Scientist: The target is FliS, a flagellar export chaperone from Bacillaceae: MDYQKVKGKYEEASVVTASNNEIIILMIQKALQNLEKAKIAIQICNLPEKNRLLNQVQQIVLELMTYVNMQTEEGKRVLALYDYINRRLIEANIEKSVLKVNEVEEYFMELLAAWKDVKKQHVKLKCSKE

The starting binder is this nanobody: EVQLVESGGGLVQPGGSLRLSCAASGFTFRIFFMAWFRQAPGKEREFVAESNRGGDTKYGASVVGRFTMSRDDSKNTVYLQMNSLRAEDTAVYYCAAPDLLGLSLEYPYWGQGTLVTVSS

Where do they meet?

Colleague: On a helical surface of FliS. Binder F32 and the CDR3 leucines cover a hydrophobic patch around target L81, Y107 and L111. At its charged rim, binder E50, R53 and K58 pair with target R77, E103 and E73. Numbering is sequential along each chain. Every structure and binding effect here is computed rather than measured.

Scientist: The first mutant has R30→H, L103→F and E106→R. In CDR1, R30 makes a backbone hydrogen bond to target Y107; in CDR3, L103 touches target V78 and E106 has no steady partner. Does it gain affinity?

Colleague: Yes, predicted affinity improves, and all three replacements carry forward. H30 hydrogen-bonds to target E106, and F103 reaches target W115 as well as V78, while R106 stays free. Either new contact could explain the gain.

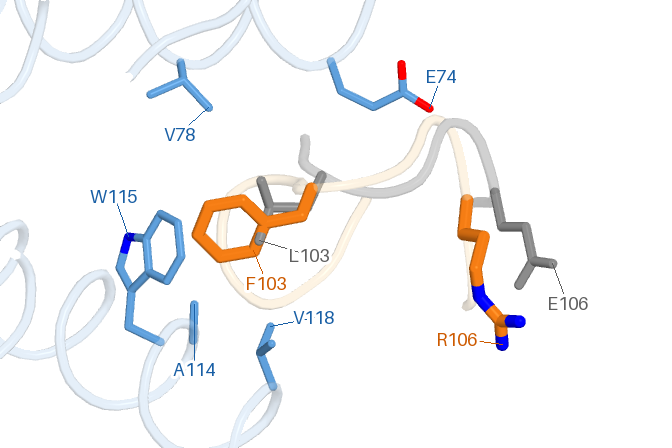
L103→F and E106→R with target V78, W115 and V118; old side chains are gray, new ones orange and target residues blue. Throughout, dashed lines are the polar contacts of just the one model drawn; the text counts only contacts that most of the models share.

Scientist: Next are F32→V, P98→V, L101→Y and F103→L. F32 lies against target A80, L81, Y84 and Y107, and F103 against V78 and W115; P98 and L101 only graze FliS. Does this mutant lose affinity?

Colleague: Yes, a large loss is predicted, and no reliable pose emerges. Shrinking two phenylalanines may leave the hydrophobic surface poorly covered.

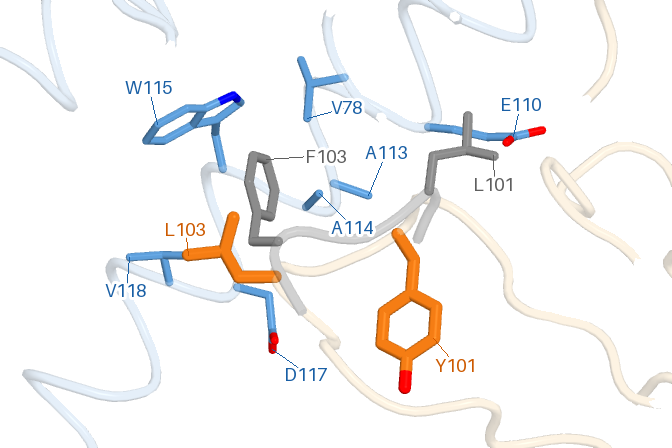
F103→L and L101→Y laid onto the earlier pose, near target V78, E110 and W115.

Scientist: I'm thinking about F29→S, H30→R, G102→N and S104→P. F29 contacts target E110, H30 meets target E106 and Y107, and the others brush target E74. Worth it?

Colleague: Probably not; binding is predicted to fall. S29 hydrogen-bonds to target E106 and R30 pairs with target E110, but F103 leaves target W115. The replacements flanking F103 may distort its loop.

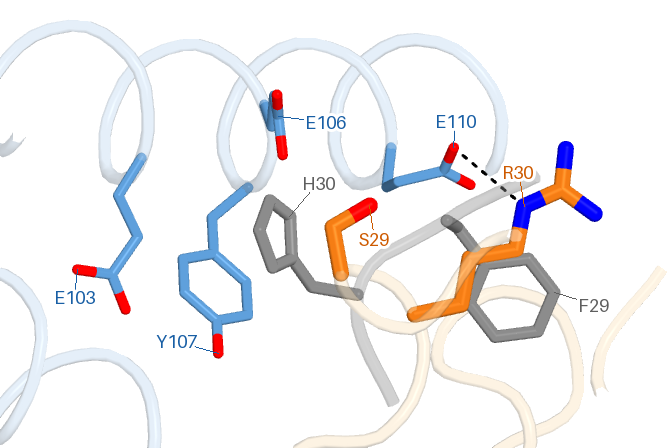
H30→R and F29→S near target E106, Y107 and E110.

Scientist: Take F32→Q, D56→Q, L100→M and L105→F. F32 occupies its patch, D56 grazes target A80, L100 currently lacks a steady contact, and L105 touches target E73 and R77. I claim this beats the best design so far. Agree?

Colleague: Disagree; modelled binding is far worse, with no dependable pose. Polar glutamine probably suits F32's hydrophobic surroundings badly, though the other replacements may contribute.

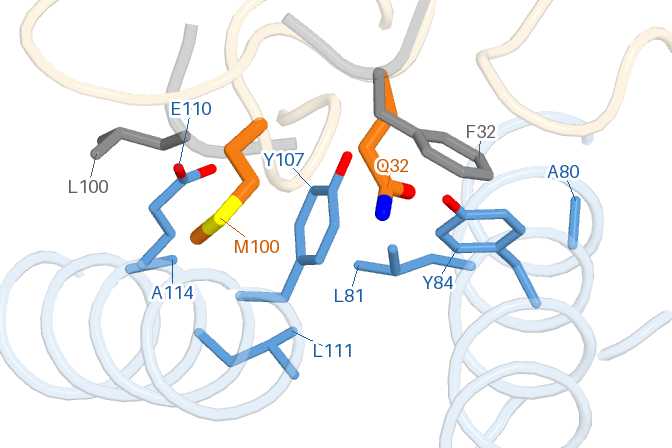
F32→Q and L100→M laid onto the earlier pose, near target L81, Y84 and Y107.

Scientist: Now F29→R, D99→E, L105→R and Y107→R. F29 rests on target E110, D99 is free, L105 touches target E73 and R77, and binder Y107 hydrogen-bonds to that R77. Is this a gain or a loss?

Colleague: A large predicted gain, making this the best design so far. R29 forms a salt bridge with target E110 and R105 hydrogen-bonds to target Q121; E99 makes only light contact, and R107 nothing steady. L101 gains target W115 and G102 bonds to target E74, while F103 leaves target V78. Positive charge plausibly suits the acidic rim, and CDR3 appears to resettle.

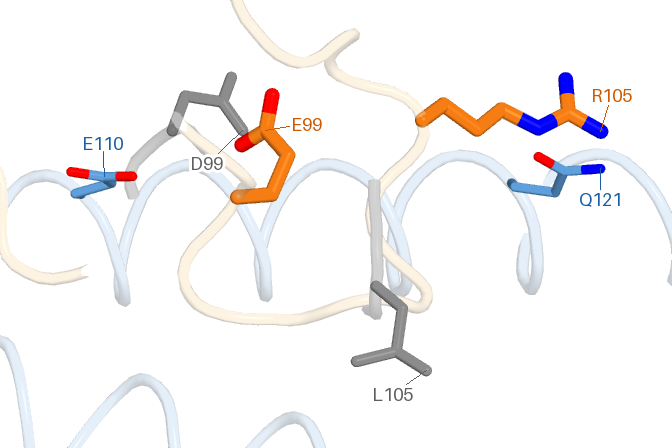
L105→R and D99→E near target E110 and Q121, with the old binder laid onto the new pose.

Scientist: From there, consider F32→L and R106→P. F32 holds its usual patch, and R106 now pairs with target D117. Does affinity rise?

Colleague: No, predicted affinity drops sharply, and the binder cannot be placed reliably. Losing the aromatic ring, losing the salt bridge or constraining CDR3 could each be responsible.

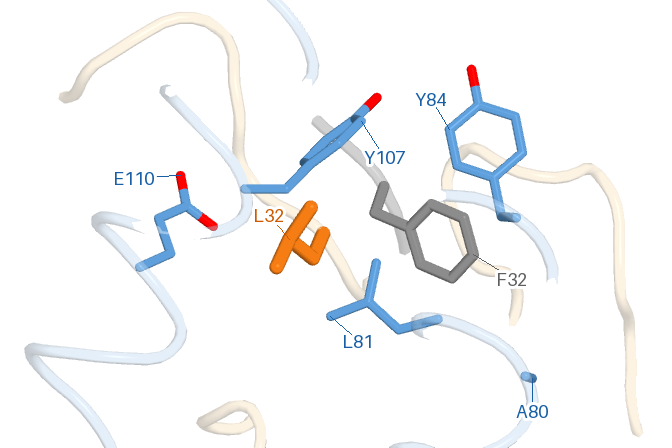
F32→L near target A80, L81, Y84 and Y107.

Scientist: What about N52→W, S104→R and R105→T? N52 and S104 skim target A80 and A114 respectively, and R105 bonds to target Q121. Is affinity lost?

Colleague: Yes, the predicted loss is large. There is no trustworthy pose to explain it, though two bulkier side chains might crowd the interface.

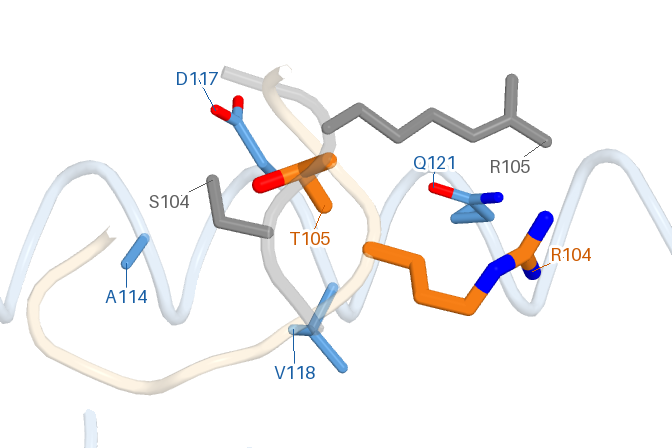
R105→T and S104→R near target A114, D117 and Q121.

Scientist: L100 sits against target L81, Y107, E110 and L111, and F103 against target W115 and V118. Are L100→K and F103→N worthwhile?

Colleague: Probably not; weaker binding is expected. K100 turns to target A113 and D117, N103 keeps only glancing contacts, and L101 loses target A114 and W115. The new salt bridge to D117 apparently cannot repay the lost hydrophobic packing.

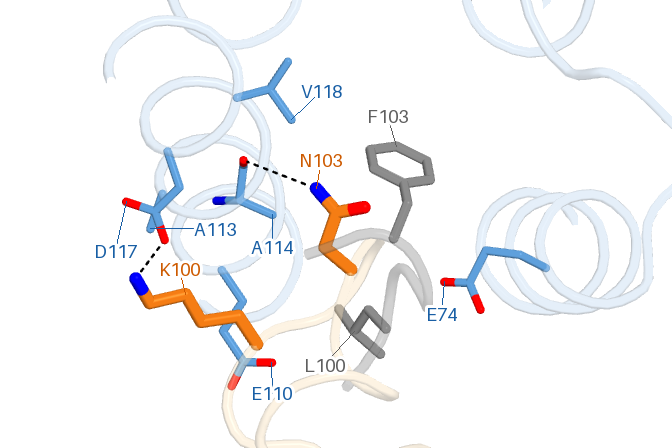
L100→K and F103→N near target A113, D117 and V118, with the old binder laid onto the new pose.

Scientist: Try G102→A, S104→D, R105→N and R106→L. G102's backbone bonds to target E74, S104 grazes target A114, and the arginines engage target Q121 and D117. Suppose I call it a better binder?

Colleague: I disagree; it is predicted to bind worse. None of the new residues holds a steady contact. Removing two positive charges and adding a negative one likely suits this acidic surface poorly.

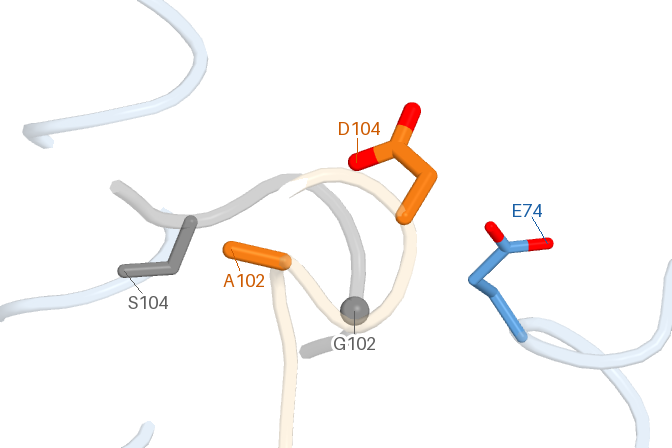
S104→D and G102→A near target E74, with the old binder laid onto the new pose.

Scientist: In CDR2, R53 hydrogen-bonds to target Y84 and Y107 and pairs with target E103, while L100 in CDR3 covers the hydrophobic patch. In your view, is R53→S with L100→F a gain or a loss?

Colleague: Seemingly a loss, and computed to be large. S53 keeps only packing against target Y84. F100 retains most of leucine's contacts but misses target Y107, and L101 loses target W115. Both the missing salt bridge and a disturbed CDR3 could matter.

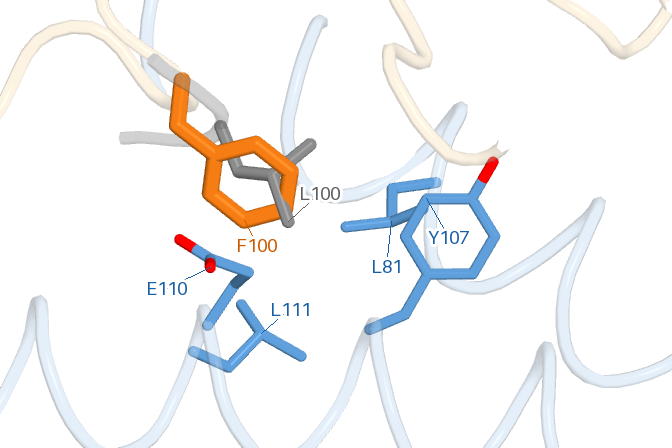
L100→F near target L81, Y107, E110 and L111.

Scientist: Next come E50→D, D56→H, F103→R and S104→Q. E50 pairs with target R77, F103 covers target W115 and V118, and the others make light contact. Do these improve affinity?

Colleague: No, they greatly reduce predicted affinity, leaving no convincing pose. Aspartate may be too short to reach target R77, and arginine may fit F103's hydrophobic spot poorly.

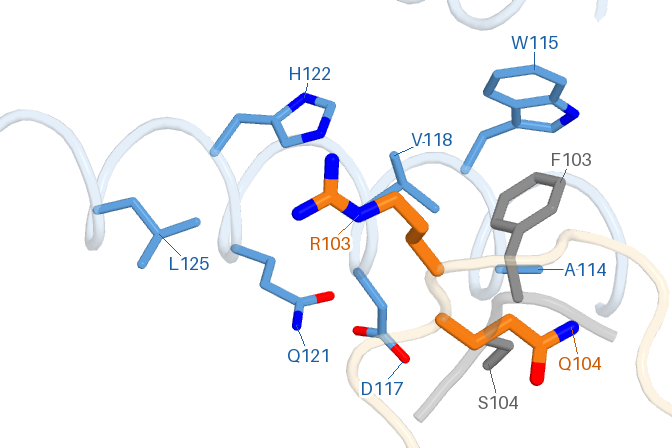
F103→R and S104→Q near target A114, W115 and V118.

Scientist: F32→W and R106→I change the ring beside target Y84 and the partner of target D117. Does that mutant lose affinity?

Colleague: Yes, heavily, in the prediction. The binder adopts a different pose, with W32 on target I25 and L112 and I106 on target K9 and L26. That suggests the original fit is no longer favored.

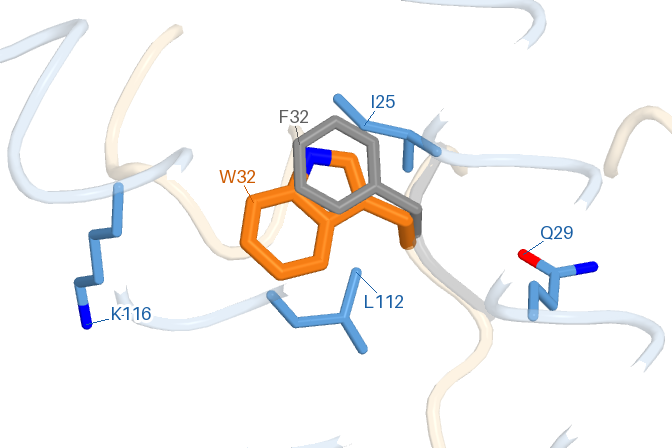
F32→W near target I25, Q29 and L112, with the old binder laid onto the new pose.

Scientist: How about F32→W with T28→D, G102→R and R106→K? F32 and R106 start as before, T28 brushes target E106, and G102 bonds to target E74. Worth making?

Colleague: Probably not; modelled binding falls. R102 gains a salt bridge with target E74 but sits near the positive target R77, and D28 remains peripheral. W32 misses target A80, K106 has no steady partner, and R53 loses its hydrogen bond to target Y84. Those costs seem to outweigh the additions.

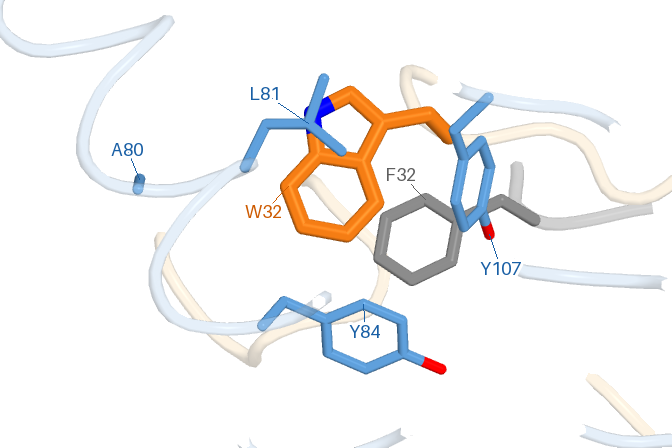
F32→W near target A80, L81, Y84 and Y107.

Scientist: Consider T28→Q, R29→K and L101→W. T28 grazes target E106, R29 contacts target E106 and E110, and L101 nestles against target L111, A114 and W115. My claim is that it binds better. Agree?

Colleague: Disagree; predicted binding is worse. Q28 changes little, and K29 keeps the salt bridge but leaves target E106. W101 trades target W115 for V78, so its bulk may shift the loop.

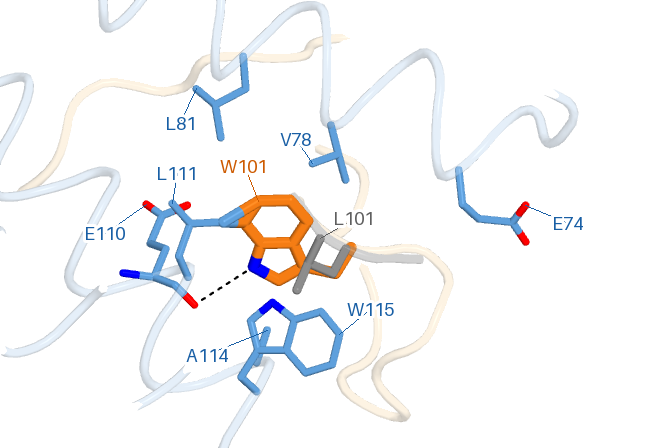
L101→W near target V78, L111, A114 and W115.

Scientist: Now G54→A, L100→M, F103→L and S104→A. G54 and S104 touch FliS lightly, L100 covers the patch around target L81, and F103 meets target W115 and V118. Gain or loss?

Colleague: A large predicted loss. M100 keeps leucine's contacts and both alanines stay marginal, but L103 misses target W115 and G102 loses its hydrogen bond. The missing ring may matter, though these contacts hardly explain so large a drop.

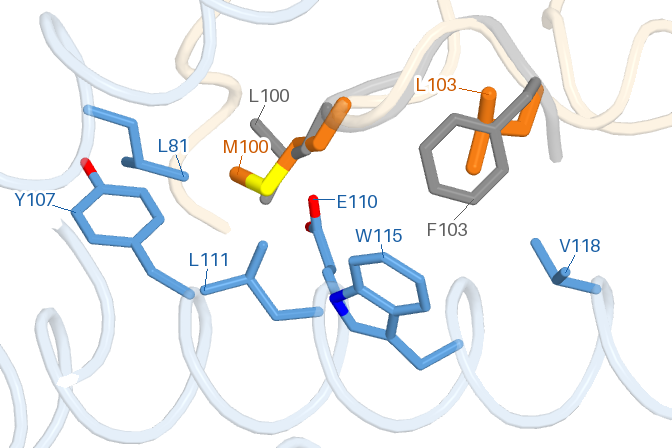
L100→M and F103→L near target L81, L111, W115 and V118.

Scientist: R53 engages target Y84, Y107 and E103, close to target R88, and G102's backbone bonds to target E74. Do R53→K and G102→P increase affinity?

Colleague: Yes, predicted affinity improves, and both are kept. K53 retains the salt bridge and packing against target Y84, without arginine's hydrogen bonds. P102 gives up the backbone bond but rests against target E74 and V15, and L101 and F103 also reach V15. Proline may steady the loop against that extra surface, though neither replacement is tested alone.

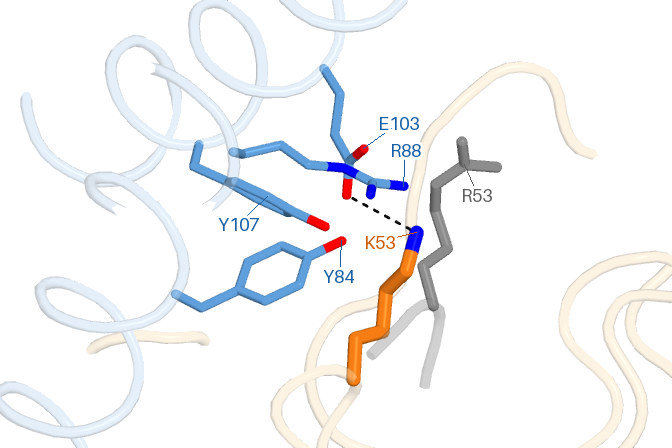
R53→K near target Y84, R88, E103 and Y107.

Scientist: Which design is best overall?

Colleague: That one, which has a confidently modelled interface and is predicted to bind far better than the start: EVQLVESGGGLVQPGGSLRLSCAASGFTRHIFFMAWFRQAPGKEREFVAESNKGGDTKYGASVVGRFTMSRDDSKNTVYLQMNSLRAEDTAVYYCAAPELLPFSRRRPYWGQGTLVTVSS

It carries F29→R, R30→H, R53→K, D99→E, G102→P, L103→F, L105→R, E106→R and Y107→R.

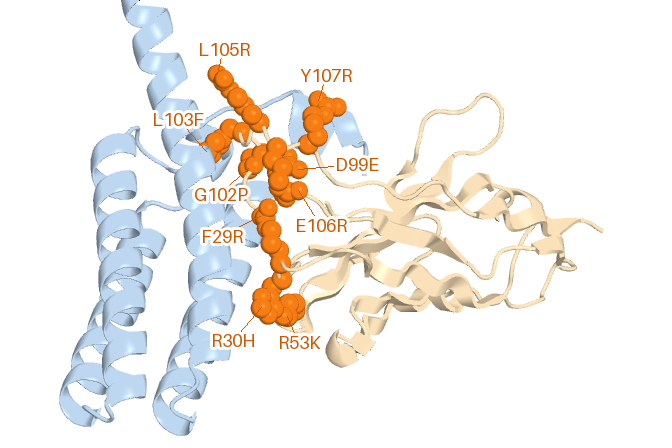
The final complex, with the target pale blue, the binder pale orange and side chains that differ from the start as orange spheres.

Scientist: So what does FliS want from a binder?

Colleague: The replacements come in groups, so individual roles are inferred. The predictions favor a hydrophobic center: binder F32 against target A80, L81, Y84 and Y107, leucines at 100 and 101 around target L111, and F103 on target W115 and V118. Binder P102 extends this toward target V15.

Around it, they favor complementary polar groups. Binder R29 and R106 end up paired with target E110, K53 with target E103, K58 with target E73, and E50 with target R77. Binder H30 hydrogen-bonds to target E106, and R105 lies against target D117.

They disfavor mutants that replace F32, put larger aromatics at 100 or 101, make 100 or 103 polar, shrink F103, or strip positive charge from 53, 105 or 106. Avoid trading the central packing for an extra hydrogen bond or salt bridge.